# Side-chain substitutions in a minibinder against cyclic di-GMP phosphodiesterase

The target is a cyclic di-GMP phosphodiesterase, represented by this sequence: MSNNSGNVRTLLLVDDDQDDQEFFKLALAEIKEPVCCITADNGQEALDQLAMHMYYPDLIFLDMNMPLMNGFKFLERIKDIDHLKHIPVIVYSTSNEPGEISNAKSMGAIDYITKPTKLADLCKLLISVLDKRMKP

The starting design is a minibinder of 81 residues: SKLNSKDYSKYLNKEEIIKFFIREAELEIAFNKQKLKILEEAIKDLSKEEQKELKKMPPFSYPRERIKELEEEIKELKEEQ

Backbone model:
């Protein structure tokens, strides 16, 4: 089965903050690539979606500061599931504490990104990430 | 209502917000149609009766139901223009 069987690439954003979800989607709309952003409000919802839909997003953006299942717990859970553990995960957080960065990478995140506050900065970041991580 | 979000009104007027949500829905429809194509290919060698029954059930039913929801959302958004 070819990884290139579809033309629409999928990004899963796991974040409990609706304003942050909307801001992220606005930035995606400003870039010119056809990327579908699916959202989950917490880690458990994200796991349920991955189990139910029989698809694998090309990339997960994961907020670490969620009340029900925090991002570290989510990351631990997906890395223990054989068919999910290979999905690249970028931690996407308001914090830039070195300990959090180190912990996320040790748990298997491929990158740690501090949430930009300006739309133009988020657009530049998404262009770079999509080019680097979601090229066919 | 998606039109009441503060973040979008900082960047977009009402017409632009409606177009943004229509585009988001259209991308998700395309994703779900792509998923259905993959699922249909996986069962293409089964009998027509088996294919018909499987298409009524998960995992096929989820993308179909989602497409229907998104098409209704687009209809409602177009009525607000």
């Amino acid at each position: 089965m070819s990884n290139n069987s579809g033309n629409v690439r999928t990004l899963l954003l796991v974040d409990d903050d609706q304003d942050d979800q909307e801001f992220f989607k606005l930035a995606l709309a400003e870039i010119k690539e056809p990327v579908c952003c699916i959202t989950a409000d917490n880690g458990q919802e994200a796991l349920d979606q991955l189990a139910m839909h029989m698809y694998y997003p090309d990339l997960i953006f994961l907020d670490m500061n969620m009340p029900l299942m925090n991002g570290f717990k989510f990351l631990e859970r997906i890395k223990d599931i054989d068919h999910l553990k290979h999905i690249p995960v970028i931690v996407y957080s308001t914090s830039n504490e070195p300990g959090e960065i180190s912990n996320a990478k040790s748990m298997g995140a491929i990158d740690y990104i501090t949430k930009p506050t300006k739309l133009a900065d988020l657009c530049k970041l998404l262009i770079s990430v999509l080019d680097k991580r979601m090229k066919p | 209502s998606k039109l009441n979000s503060k973040d979008y009104s900082k960047y977009l007027n009402k017409e632009e917000i409606i177009k943004f949500f229509i585009r988001e829905a259209e991308l998700e429809i395309a994703f779900n149609k792509q998923k259905l194509k993959i699922l249909e290919e996986a069962i293409k060698d089964l009998s027509k009766e088996e294919q018909k029954e499987l298409k009524k059930m998960p995992p096929f039913s989820y993308p179909r139901e989602r497409i229907k929801e998104l098409e209704e959302e687009i209809k409602e958004l177009k009525e607000e223009q």

The site has two parts. On a helical face of the target, hydrophobic F23, L26, A29 and L119 lie beside acidic D19 and E22 and basic K25. The binder covers this face with helix 1, its flanking loops and the early part of helix 2. The rest of helix 2 continues across the target's strands and loops, including T10, P34, C36, I38, H53 and Y55.

All structures and binding effects described here, however plausible, are computed rather than measured. Each mutant is made from the current lead, the best design so far, and compared with it. The starting design is the first lead.

## F to V at position 31

If F to V at position 31 is applied to the binder, predicted binding falls sharply. In the lead, F31 on helix 2 rests against target T10, C36, I38 and Y55, whereas the mutant has no reliably modelled placement. Valine is also hydrophobic, so the likely problem is that it is too small to span this patch.

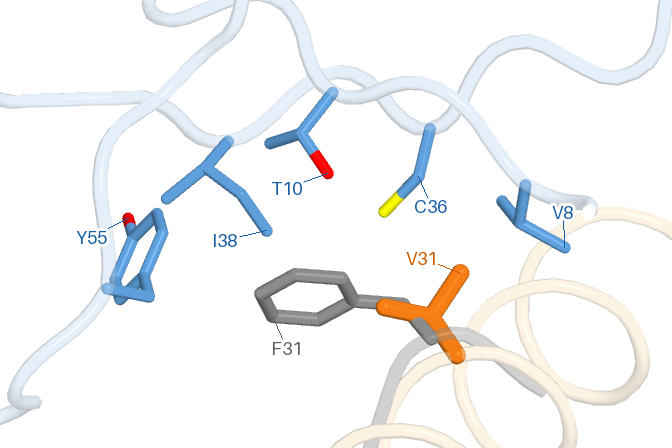
F to V at position 31, overlaid on the earlier design's pose, with the old side chain gray, the new one orange and target V8, T10, C36, I38 and Y55 blue. These views use one predicted model apiece and draw its polar contacts as dashes; some don't hold up in repeat predictions, and the text doesn't count them.

## L to R at position 12

The next mutation, L to R at position 12, is a predicted regression from the current lead. L12, in the loop after binder helix 1, lies against target L26. With arginine the bound arrangement becomes uncertain, plausibly because a charged group makes a poor partner for leucine.

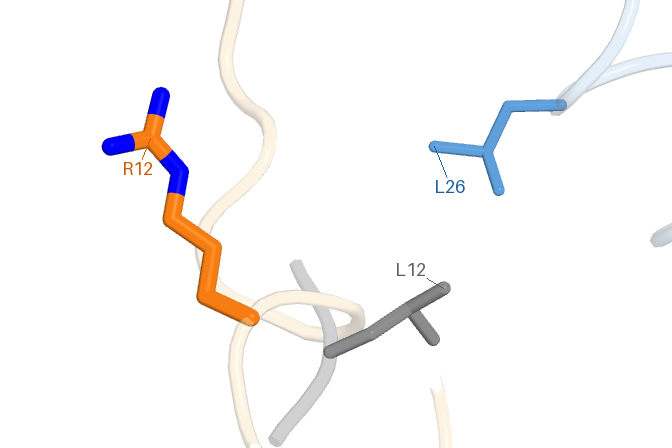
L to R at position 12, beside target L26.

## F to R at position 31

Checked in silico, F to R at position 31 looks like a downgrade. The ring that meets target T10, C36, I38 and Y55 is gone, and no dependable complex emerges. Arginine has ample reach, but its charge is probably costly to shield from water on this largely nonpolar surface.

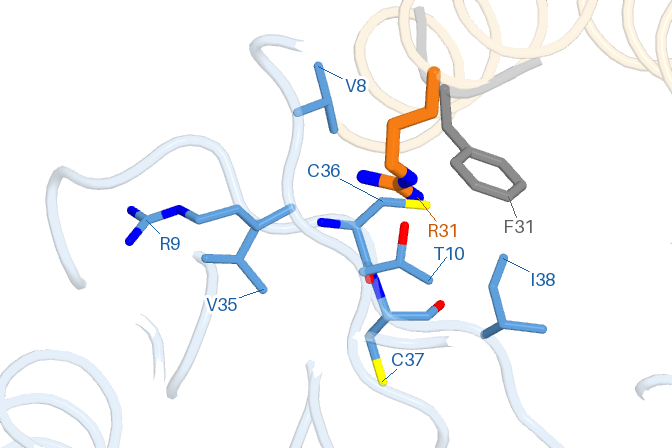
F to R at position 31, overlaid on the earlier design's pose, near target V8, T10, C36 and I38.

## E to L at position 28

With E to L at position 28, binding is expected to stay flat. E28 on binder helix 2 only grazes target C36, while leucine settles against it. The closer nonpolar contact brings no evident benefit, and the lead keeps its glutamate.

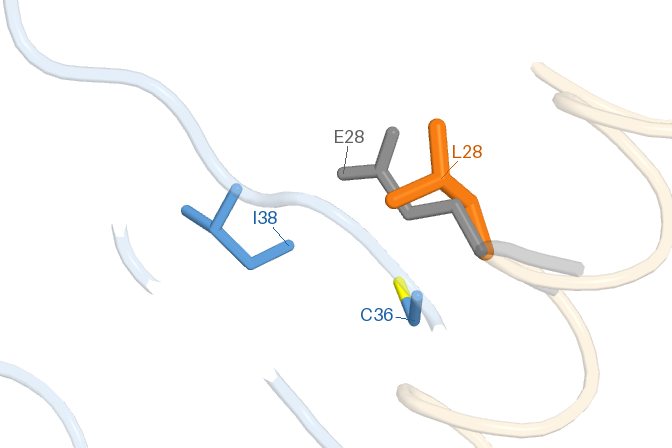
E to L at position 28, with target C36 and I38.

## F to K at position 31

F to K at position 31 registers as a large computed regression. The aromatic contact with target T10, C36, I38 and Y55 is given up, and the mutant cannot be placed with confidence. Taken with valine and arginine, lysine suggests that this position needs breadth and hydrophobicity together.

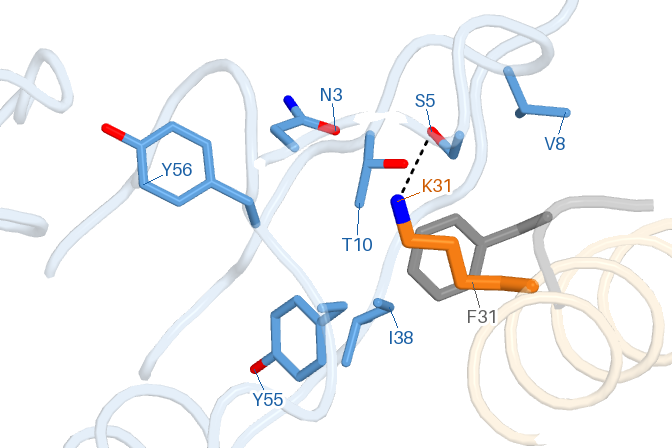
F to K at position 31, with target residues including V8, T10, I38 and Y55.

## L to D at position 27

In the model, L to D at position 27 looks like a step down. L27 on binder helix 2 leans on target P34, and without it the binding geometry is unresolved. A proline ring offers nothing to offset a carboxylate, which may explain the loss.

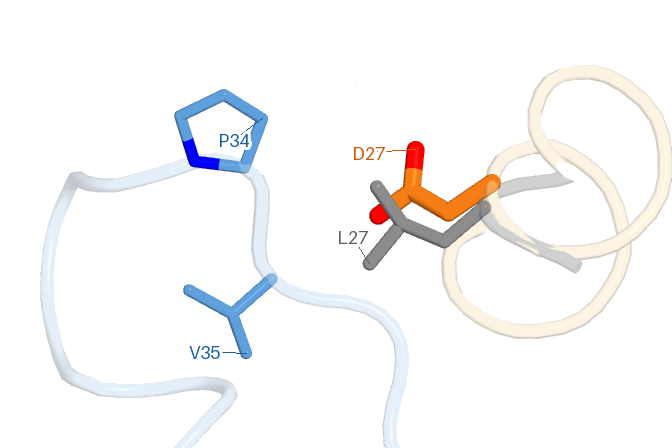
L to D at position 27, overlaid on the earlier design's pose, with target P34 and V35.

## Y to V at position 11

If the binder takes Y to V at position 11, predicted binding goes down. Y11 on helix 1 nestles among target F23, L26 and L119, but the valine mutant finds no convincing fit. Its short, branched side chain presumably cannot fill the space that the ring occupies.

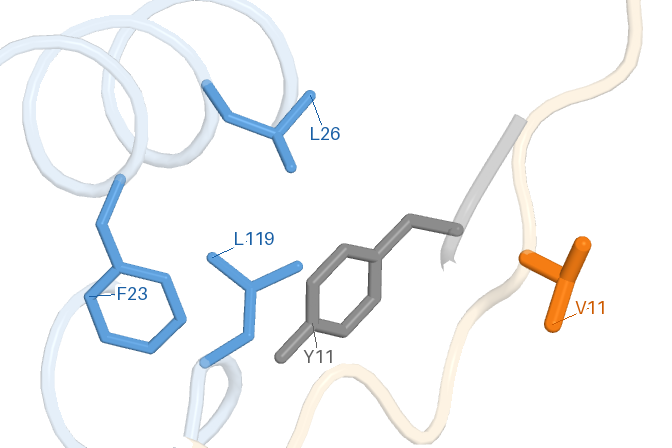
Y to V at position 11, with target F23, L26 and L119.

## K to Q at position 35

K to Q at position 35 is a predicted improvement on the current lead. On binder helix 2, lysine lies against target H53 and Y55, while glutamine keeps only the contact with Y55. A neutral amide may be easier to accommodate beside that ring than a positive charge, though the contacts alone do not explain the gain. This mutant becomes the current lead, and Q35 is carried forward.

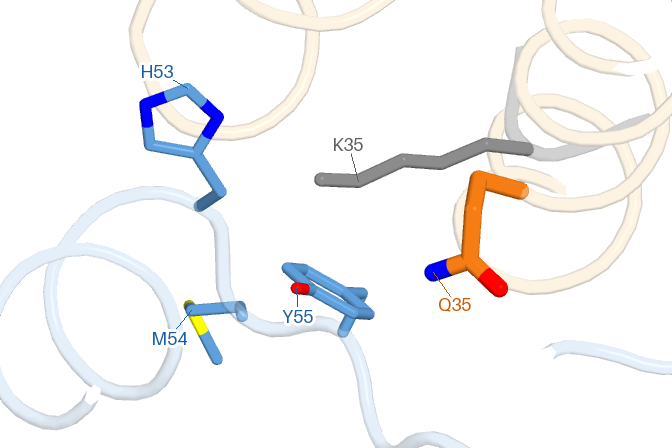
K to Q at position 35, with target H53, M54 and Y55.

## L to E at position 27

Evaluated computationally, L to E at position 27 looks like a severe downgrade. In the current lead, L27 touches target P34 and C36; the mutant has no trustworthy bound structure. Glutamate is longer than aspartate yet also loses, which suggests that this spot needs nonpolar character as well as reach.

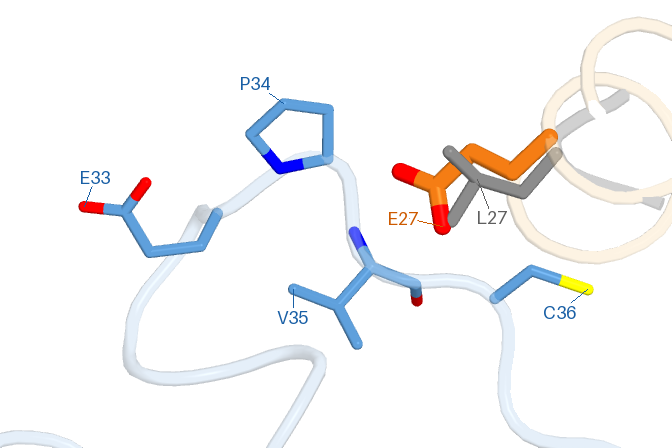
L to E at position 27, overlaid on the earlier design's pose, with target E33, P34, V35 and C36.

## Y to V at position 11, alongside Q35

When Y to V at position 11 is applied to the lead carrying Q35, predicted binding drops steeply. Here the tyrosine contacts target L26 and L119, and replacing it again leaves the complex in doubt. The gain at binder position 35 apparently cannot make up for a missing ring on helix 1.

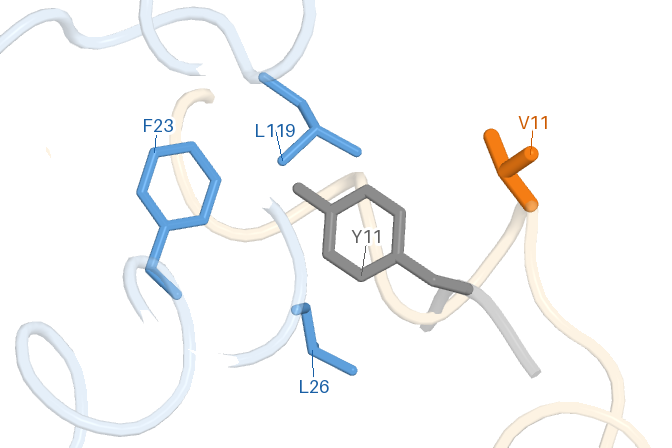
Y to V at position 11, facing target F23, L26 and L119.

## I to H at position 38

I to H at position 38 yields essentially no predicted change from the current lead. The binder's I38, on helix 2, brushes target S2, and histidine makes no lasting contact. There seems to be little to lose at this edge of the interface, and isoleucine stays.

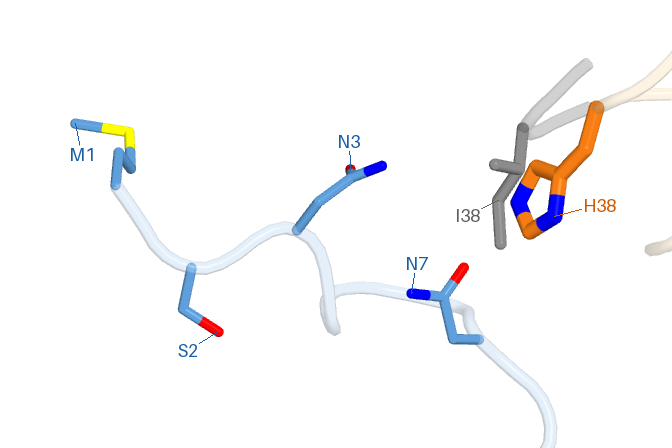
I to H at binder position 38, with target M1, S2, N3 and N7.

## A to L at position 42

Checked in silico, A to L at position 42 looks like a wash. The alanine, on binder helix 2, has no regular partner on the target, and leucine just reaches target M54. So glancing a touch probably buries too little surface to matter, and the mutation is not kept.

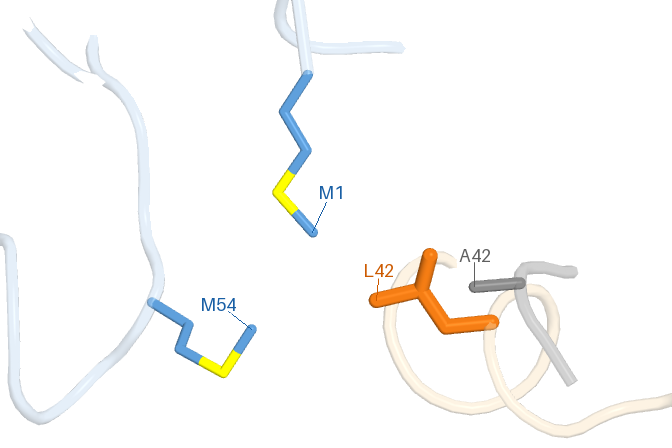
A to L at position 42, with target M1 and M54.

## E to Q at position 69

If E to Q at position 69 is introduced, binding is predicted to hold level. Neither side chain, on binder helix 4, engages the target steadily. Removing a charge this far from the site appears unimportant, and the lead is unchanged.

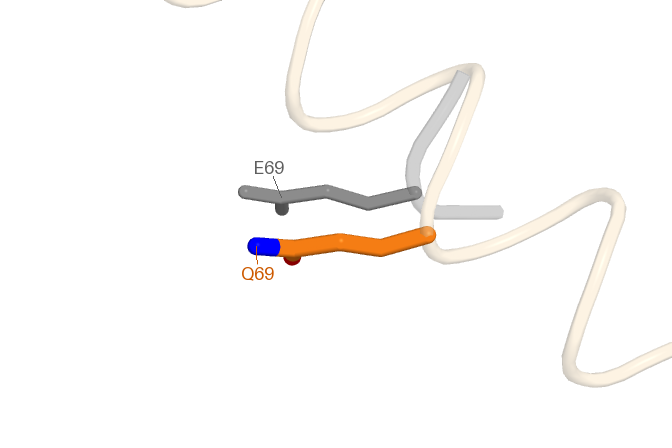
E to Q at position 69, with no target residue close enough to be drawn.

## I to M at position 38

I to M at position 38 is computed to be on a par with the current lead. The faint contact with target S2 disappears, and methionine establishes nothing persistent in its place. As with histidine, the position seems tolerant, and the lead retains isoleucine.

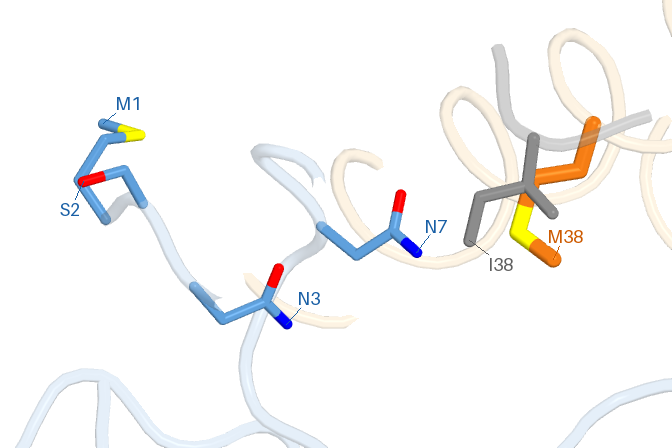
I to M at binder position 38, with target M1, S2, N3 and N7.

## Y to G at position 11

In the model, Y to G at position 11 looks like a major downgrade. Glycine removes the whole side chain that meets target L26 and L119, and the mutant's position on the target is undetermined. Lost hydrophobic contact is the likely cause, as with valine, and glycine's flexibility may also loosen binder helix 1.

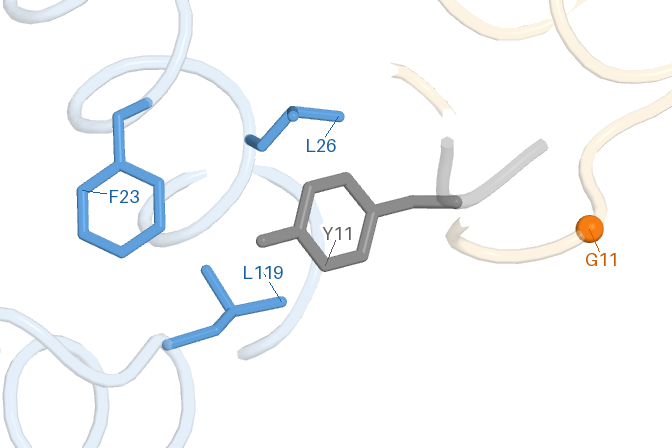
Y to G at position 11, overlaid on the earlier design's pose, with target F23, L26 and L119.

## D to I at position 7

With D to I at position 7, predicted binding rises sharply. D7 on binder helix 1 presses against target D19, holding its negative charge close to those of target D19 and E22. Isoleucine fits against both residues and target F23. Relief of charge repulsion is a plausible cause, although this mutant alone cannot separate it from the added nonpolar contact.

Elsewhere, binder F20 loses touch with target L26. The mutant becomes the current lead, carrying I7 and Q35 forward.

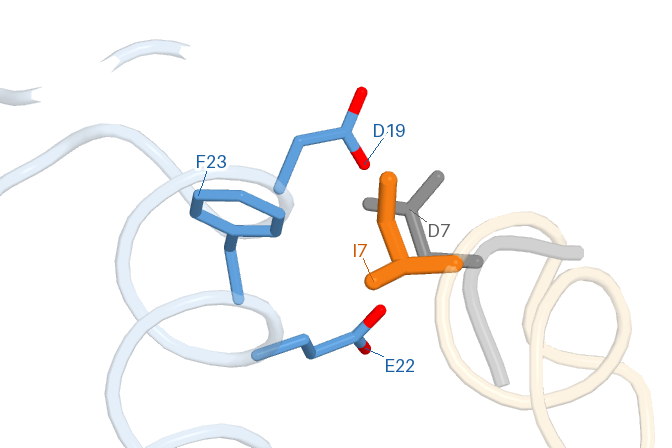
D to I at position 7, with target D19, E22 and F23.

## E to D at position 24

E to D at position 24 amounts to no appreciable predicted change. In the current lead, E24 on helix 2 forms a salt bridge with target K25, and aspartate preserves it. The flexible lysine can presumably accommodate the shorter acid. The lead keeps E24.

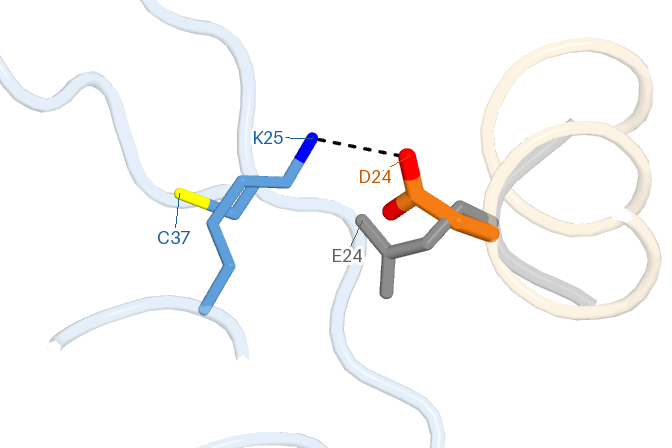
E to D at position 24, with target K25 and C37.

## I to T at position 7

Assessed computationally, I to T at position 7 looks like an even trade. Threonine retains isoleucine's contacts with target E22 and F23 and forms a hydrogen bond to target D19. Since a polar and a nonpolar side chain do about equally well, the earlier gain probably owes more to removing aspartate's charge than to adding hydrophobicity. I7 remains in the lead.

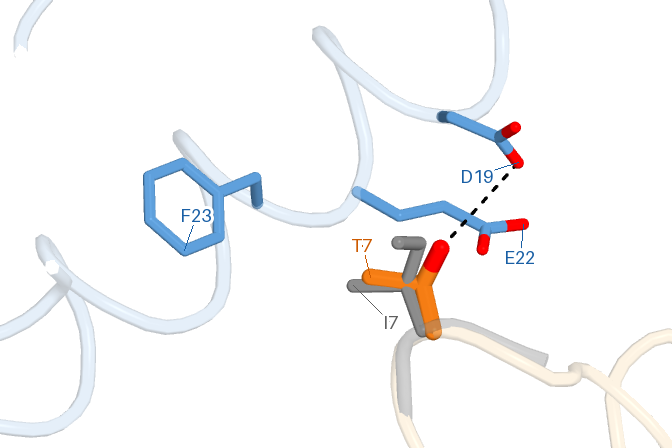
I to T at position 7, with target D19, E22 and F23.

## Y to F at position 11

If Y to F at position 11 is applied, binding is expected to weaken. Phenylalanine meets target F23, L26 and L119 just as tyrosine does, but the salt bridge between binder E24 and target K25 is lost. The hydroxyl may subtly influence how the binder sits, although the local contacts do not show how. The lead keeps Y11.

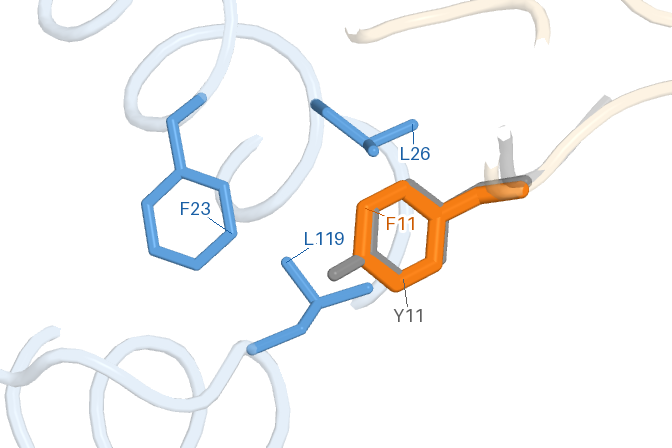
Y to F at position 11, with target F23, L26 and L119.

## The resulting design

The best design overall combines K to Q at position 35 with D to I at position 7, and is predicted to bind far better than the start: SKLNSKIYSKYLNKEEIIKFFIREAELEIAFNKQQLKILEEAIKDLSKEEQKELKKMPPFSYPRERIKELEEEIKELKEEQ

Its interface is modelled with confidence. Binder Q35 rests against target Y55 and, in this structure, also hydrogen bonds to the backbone of target M54. Further hydrogen bonds link binder S5 to target E22 and binder R23 to the backbone of target E33. From binder helix 4, P59 meets target M54, and Y62 meets target M52 and H53.

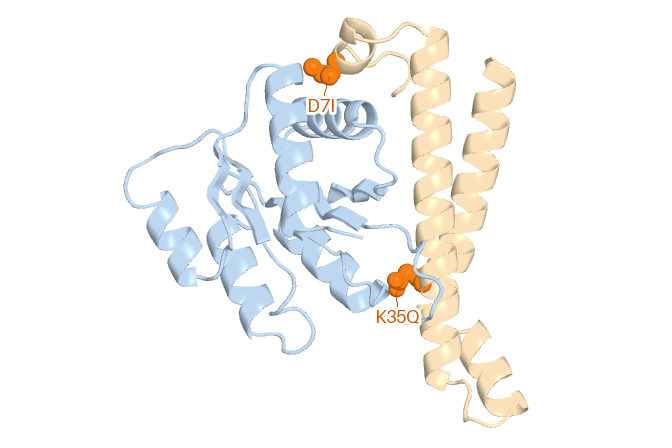
The whole final complex, with the target pale blue, the binder pale orange and the side chains that differ from the start as orange spheres.

## What this target wants from a binder

The predictions favor hydrophobic anchors on both parts of the site. Against the helical face, these are binder Y11, among target F23, L26 and L119, and binder L12, beside target L26. Against the strands and loops, they are binder L27, on target P34 and C36, and the broad ring of binder F31, across target V8, T10, C36 and Y55.

Around these anchors, the predictions favor an uncharged residue at binder position 7, either isoleucine or threonine, and glutamine over lysine at position 35. Either acid at position 24 can pair with target K25. The substitutions tried at binder positions 28, 38, 42 and 69 make little difference.

The binder features that the predictions disfavor are a negative charge beside target D19 and E22, arginine at position 12, an acid at position 27, and a small or positively charged side chain at position 31. They also argue against trimming the tyrosine at position 11, even by its hydroxyl alone.